# Fitting a nanobody to a helical surface of PhoP

A surface that mixes charged and oily side chains poses a chemical problem: a binder must cover the hydrophobic groups while compensating polar ones for the water they lose. The target here, the alkaline phosphatase synthesis transcriptional regulatory protein PhoP from Nitrososphaeria, presents such a surface, largely on helices.

Target sequence, possibly a single domain: MSLKDANPSSSSSHSIVIVDDEMELASLFKTFLTNVGYDAISFSDPLLALEYFKETPDNHSILITDMRMPGICGIELARKIREENDKIKIFLMTAFDIVDLKNHPDYNAAKIDRLLQKPVRFSELREMINNELKN

Starting nanobody: EVQLVESGGGLVQPGRSLTLSCAASGFTFSNVVMTWYRQAPGKQRELVAFINSVSIKYADSVKGRFTISRDNAKNSIYLQMNSLRPEDTALYYCAALTPEDEDVLEPVRYWGQGTQVTVSS

In silico complex, binder last:
Amino acid sequence: MSLKDANPSSSSSHSIVIVDDEMELASLFKTFLTNVGYDAISFSDPLLALEYFKETPDNHSILITDMRMPGICGIELARKIREENDKIKIFLMTAFDIVDLKNHPDYNAAKIDRLLQKPVRFSELREMINNELKN
Amino acid sequence: EVQLVESGGGLVQPGRSLTLSCAASGFTFSNVVMTWYRQAPGKQRELVAFINSVSIKYADSVKGRFTISRDNAKNSIYLQMNSLRPEDTALYYCAALTPEDEDVLEPVRYWGQGTQVTVSS
């Protein structure tokens, strides 16, 4: 497999933001996306991710967030990011039952575009990202 | 089979330097998070530093003194430890976080057996 699929010009205007409190996993996620040519940045602290969005609210096309995180959960993060950017596509990675997610008080305001049931398959994620970025 | 072999530990005086090595085999090195952990007697294992193709991170207690690096040709990572202190005394482990299946993002963690670093006057 050629490694040239990694994007040598990482200044692309289309950014994927990854939030997962498991620091090494967030970095591995970023590696997978970067190796196939996406411009990705990762955060292990959802509050730092939120601060980043407040500074650059229109620079990002996709948020991928884990549901369970210390501090604020993925649905709450998504709701807060919707206050800054209502056009971003939000993917939520979850092991939770969809019924439990819809009971969350922030669920409707978060406007989640895609639910990714764990374990997440990279081929499915890549296809979803491609579909959102082409539209 | 994944194998991680640490080396380079030893007894050193405070303020001195030491370089640890971890030779890896059995996986594609470029798609892996490689981590140094340490465990002092009576304490929990803690992350010291990690590296992959896009990120390097250090624990606050070692930032500025330790440097992690990699050599893809040798499938190895290194930990350069400068200005060593007695509290750096620990068993140092190499670990790898790697996907077992390239289509699934639920990776598996592998551990080395560790190399002892002892810093004492």

All structures were modeled, and every effect on binding is an estimate that no experiment has tested. In each round, a script made substitutions in the parent, the best design so far, and the variant was ranked against it. Numbering is sequential along each chain rather than by an antibody scheme.

## Round 1: N31F, S53Q, L97W

In the starting nanobody, N31 hydrogen-bonded to target N35, S53 grazed target T31 and N35, and L97 rested against target E24.

Predicted binding was sharply reduced, and no reliable complex emerged. The aromatic rings may have crowded the interface, though no single substitution could be blamed.

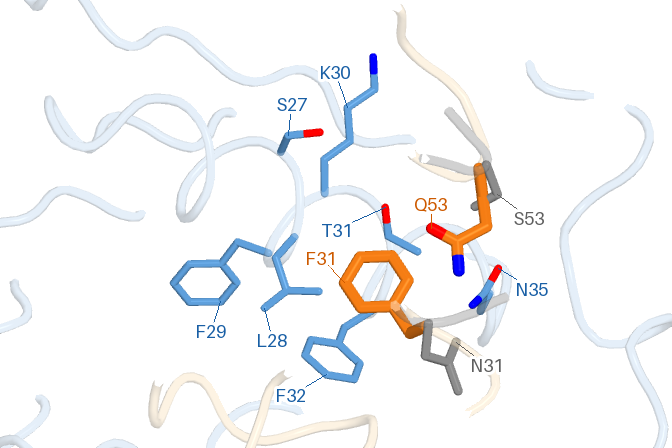
N31F and S53Q overlaid on the parent's pose near target T31 and N35, with old side chains gray, new ones orange and target residues blue. The close-ups each come from a single predicted structure, whose polar contacts are dashed; the text follows the consensus of the predictions, so the two can differ.

## Round 2: V54G, L105Y, R109L

Binder V54 touched target K30, T31 and T34. In CDR3, L105 nestled among target F29, F32, V120 and F122, its backbone hydrogen-bonded to V120's, while R109 formed a salt bridge with target E24.

These substitutions were expected to reduce affinity greatly. The variant had no convincing placement, plausibly because it lost a charge pair while disturbing hydrophobic packing.

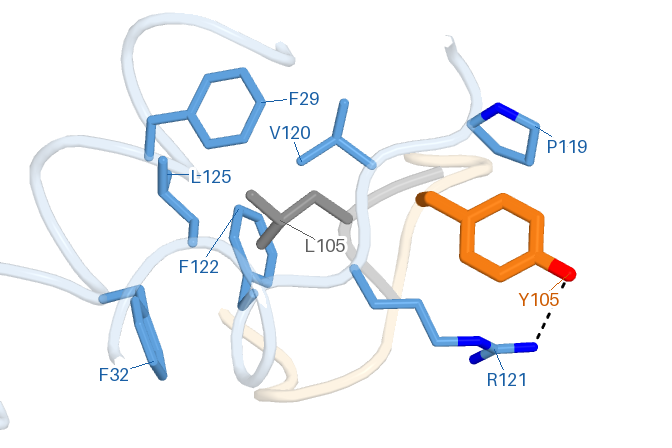
L105Y beside target F29, F32, V120 and F122.

## Round 3: P99I, E100A

Within CDR3, P99 lay against target L28 and F32, whereas E100 had no consistent partner.

Predicted binding improved, and this variant became the parent. I99 touched the same target residues, A100 stayed out of contact, and binder V104 gained packing against target P119. Isoleucine may have fitted better or freed the loop, but removing the glutamate could also have contributed.

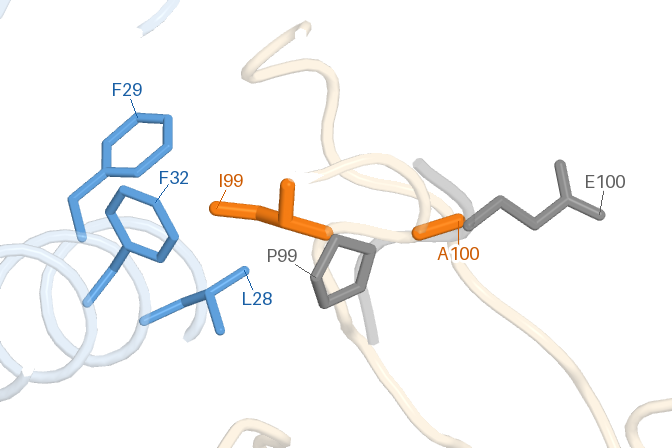
P99I and E100A with target L28, F29 and F32.

## Round 4: V33H, L105Q

V33 in CDR1 contacted target E24 and L28. Binder L105 sat against target F32 and F122, with its backbone bond to target V120.

The result was a large reduction in predicted binding, without a dependable pose. Both substitutions brought polar groups toward hydrophobic surface, probably an expensive exchange.

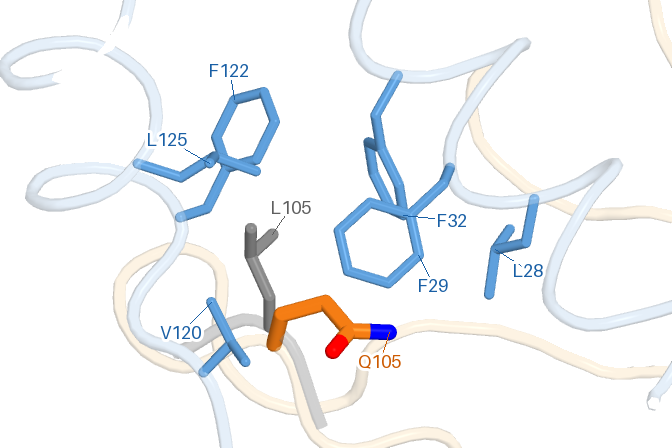
L105Q near target F32, V120 and F122.

## Round 5: I56T, L105H, R109L

I56 in CDR2 made no lasting contact, but binder L105 met target F32 and F122, and binder R109 paired with target E24.

Affinity was expected to fall steeply, and the binding geometry was unresolved. As in round 2, altering the leucine while removing the salt bridge was a plausible cause.

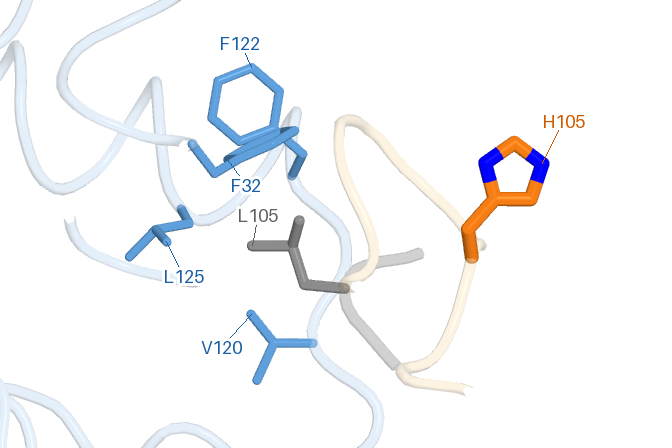
L105H overlaid on the parent's pose beside target F32, V120 and F122.

## Round 6: F50D, S55R

In CDR2, F50 covered target M23, E24 and S27, and S55 hydrogen-bonded to that same serine.

Predicted binding was greatly reduced, with no trustworthy arrangement of the chains. Aspartate would remove a broad packing surface and put negative charge near target E24, while arginine may have been too long for the serine's place.

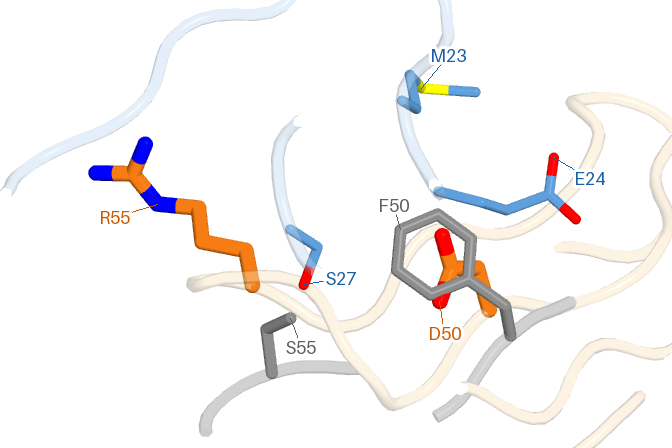
F50D and S55R overlaid on the parent's pose at target M23, E24 and S27.

## Round 7: N31D, L97Q, D103R

The parent's N31 bonded to target N35, its L97 contacted target E24, L25 and L28, and its D103 shared a backbone hydrogen bond with target F122.

Together, the substitutions were expected to reduce affinity severely. No reliable pose was found. Glutamine may have spoiled hydrophobic packing, and the new arginine could have repelled target R121.

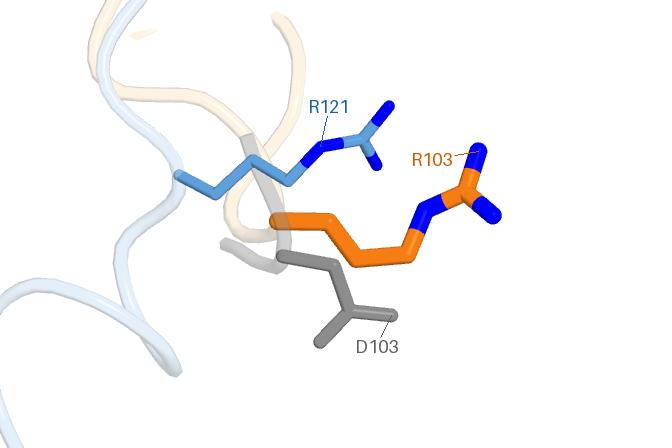
D103R alongside target R121.

## Round 8: T35H, F50Y, N52L

Binder T35 hydrogen-bonded to target E24, binder F50 spanned target M23, E24 and S27, and binder N52 bonded to target S27 and T31.

Predicted binding dropped far below the parent's. H35 kept the E24 bond, but Y50 packed against E24 alone, and L52 touched S27 and T31 without hydrogen bonds. Binder S55 also lost its bond to S27, suggesting that packing could not replace this polar network.

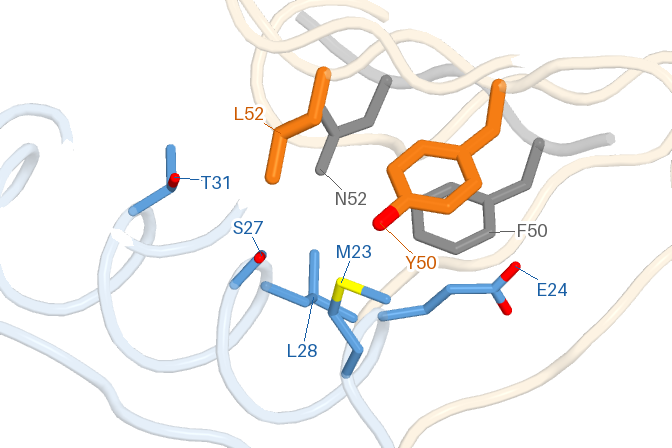
N52L and F50Y facing target M23, E24, S27 and T31.

## Round 9: L97P, D103R

In the parent's CDR3, L97 leaned on target E24, L25 and L28, and D103 bonded to the backbone of target F122.

A large loss of affinity was predicted, and the complex was poorly defined. Proline may have distorted the loop, although the charge reversal shared with round 7 was another candidate.

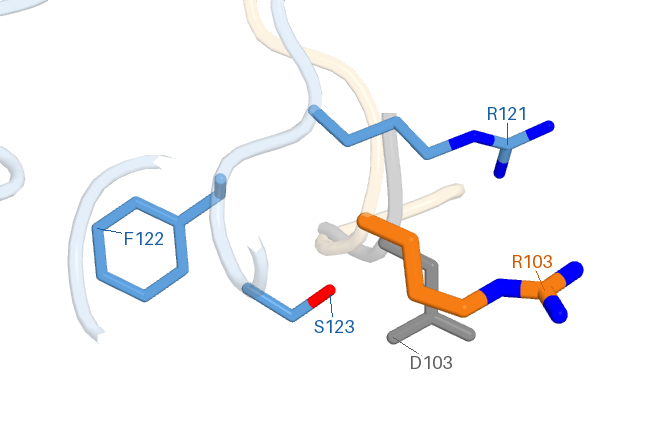
D103R near target R121, F122 and S123.

## Round 10: L97A, L105Y

Both CDR3 leucines changed: L97, which touched target E24, L25 and L28, and L105, which touched target F32 and F122.

Predicted binding was reduced. A97 scarcely reached its neighbors, while Y105 kept the backbone bond to target V120 but shifted its packing to target F29. Binder T35 lost its hold on target E24. Alanine probably left a gap that a larger ring elsewhere could not offset.

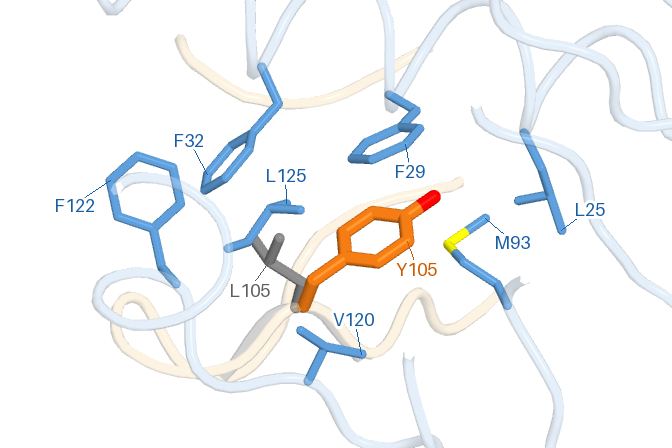
L105Y among target F29, F32, V120 and F122.

## Round 11: F29S, E102A

The nanobody's own F29, in CDR1, had no stable target contact, and its E102 only brushed target F32 and F122.

The pair was expected to enhance affinity and was carried forward. Neither new side chain gained contacts. Binder P107 picked up target L28, and binder N31 traded target N35 for a bond to L28's backbone and packing on target T31. Any benefit was probably indirect, as the contacts offered no clear explanation.

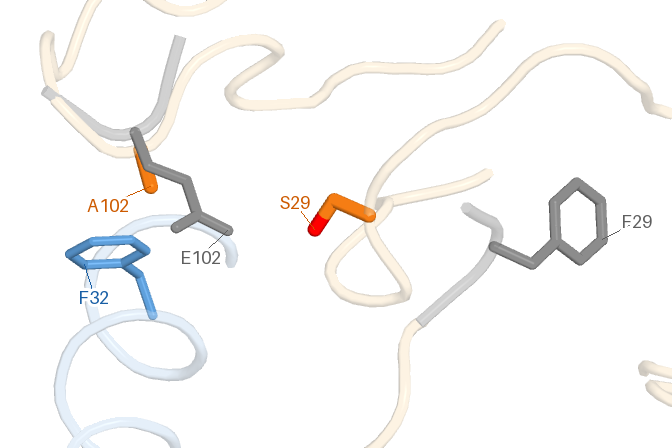
Binder E102A and F29S with target F32.

## Round 12: Y58F, L97H

Y58 in CDR2 had no regular target partner, while binder L97 lay across target E24, L25 and L28.

Predicted binding was strongly reduced, leaving no credible pose. Histidine's polar ring seemed the likelier cause, given the target leucines nearby, but Y58F was not tested alone.

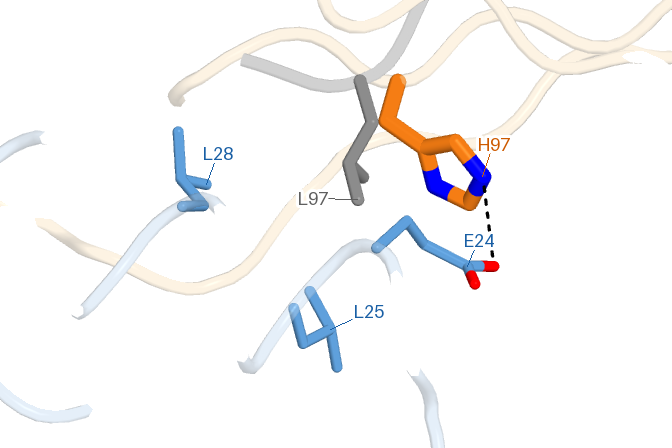
L97H beside target E24, L25 and L28.

## Round 13: N31D, V33A, S53N

Binder N31 engaged target T31 and the backbone of L28. Binder V33 met target E24 and L28, and binder S53 skimmed T31.

This combination was expected to reduce affinity substantially, and its placement was uncertain. Shortening the valine may have opened a cavity, and an aspartate side chain could not donate a hydrogen bond as asparagine did.

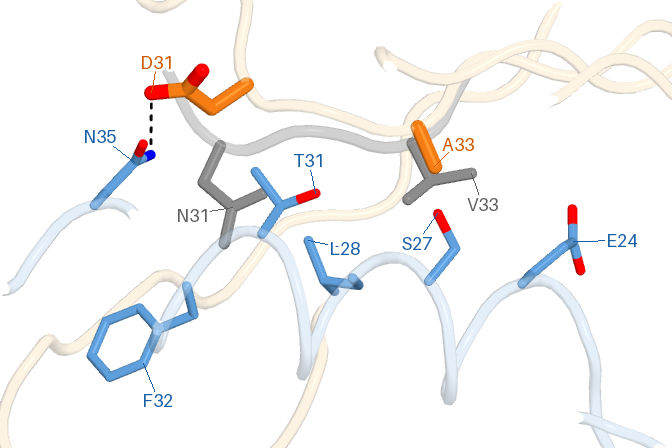
N31D and V33A near target E24, L28, T31 and N35.

## Round 14: L97F, L105P

Binder L97 contacted target E24, L25 and L28, while binder L105 combined packing on target F32 and F122 with a backbone bond to target V120.

The predicted reduction in binding was large. F97 retained the leucine's partners, but P105 touched only target P119. Proline lacks a backbone amide hydrogen, which likely explained the missing V120 bond.

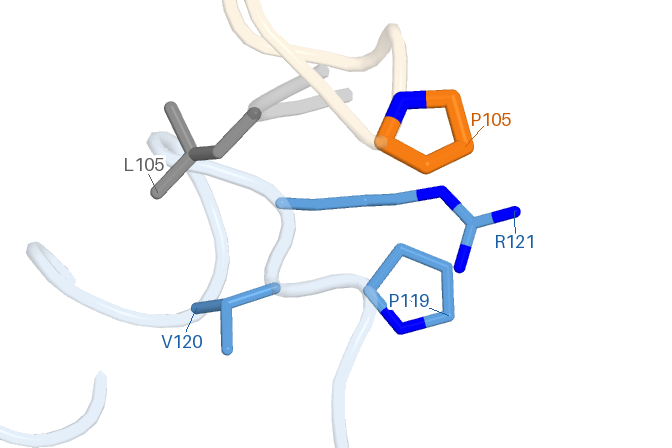
L105P near target P119, V120 and R121, with the parent overlaid on the new pose.

## Round 15: L97T, L105F

The same binder leucines were replaced, L97 from its place against target E24, L25 and L28, and L105 from beside target F32 and F122.

Modeling pointed to reduced affinity. F105 preserved the backbone bond and reached target L25, L28, F29, V120 and F122, but T97 made only glancing contact. Broader packing at 105 apparently did not compensate for losses at 97 and elsewhere.

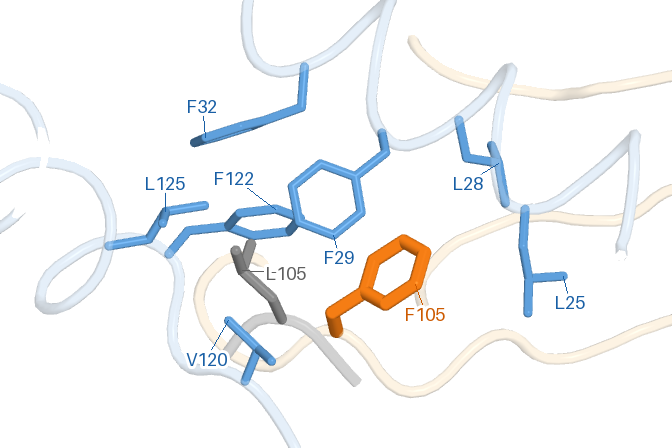
L105F amid target L25, L28, F29, V120 and F122.

## Round 16: V54Q, A59L, I99F

In CDR2, V54 lightly touched target T31 and A59 had no persistent contact. In CDR3, I99 rested on target L28, F29 and F32.

Predicted binding improved, and all three substitutions were kept. F99 held the same partners, Q54 hydrogen-bonded to the backbone of target S42, and L59 stayed out of contact. Binder S53 gained a bond to target K30, and binder D103 regained a salt bridge with target R121. Aromatic packing and added polar contacts may both have helped.

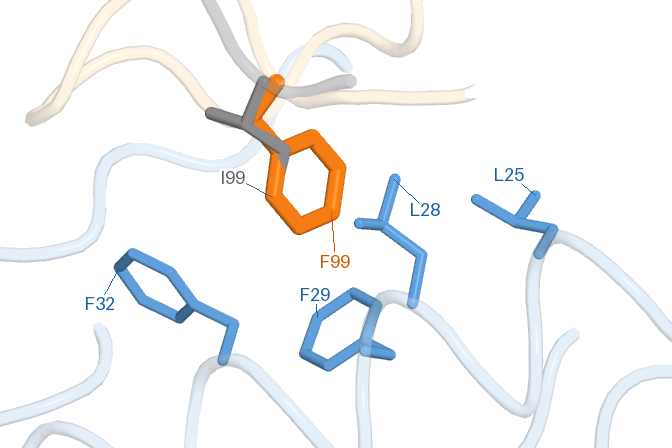
I99F against target L25, L28, F29 and F32.

## The resulting nanobody

The round 16 variant ranked highest, with predicted binding greatly improved over the start. It carried F29S, V54Q, A59L, P99F (by way of isoleucine), E100A and E102A.

Final sequence: EVQLVESGGGLVQPGRSLTLSCAASGFTSSNVVMTWYRQAPGKQRELVAFINSQSIKYLDSVKGRFTISRDNAKNSIYLQMNSLRPEDTALYYCAALTFADADVLEPVRYWGQGTQVTVSS

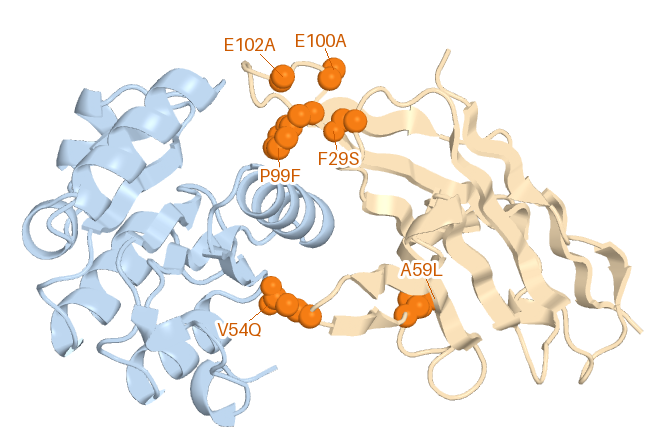
The final complex, with the target pale blue, the binder pale orange and side chains that differ from the start as orange spheres.

## What this target wants from a binder

The predictions favor hydrophobic CDR3 side chains over target L25, L28, F29, F32 and F122: leucine at binder positions 97 and 105, and phenylalanine or isoleucine at 99. They also favor backbone bonds from binder L105 to target V120 and from binder D103 to target F122, with D103's acid facing target R121.

Next to that patch, the favored designs surround target E24 with hydrogen bonds from binder T35 and Y37, a positive charge from R109, and packing from V33 and F50. Polar side chains at binder positions 31, 52, 53 and 54 suit target N35, S27, K30 and the S42 backbone, respectively.

The models argue against shrinking, enlarging or adding polarity to either leucine, or replacing either with proline. They also disfavor an acid at binder position 50, arginine at 103, and leucine at 52 or 109. Because substitutions always came in groups, these individual preferences remain inferences.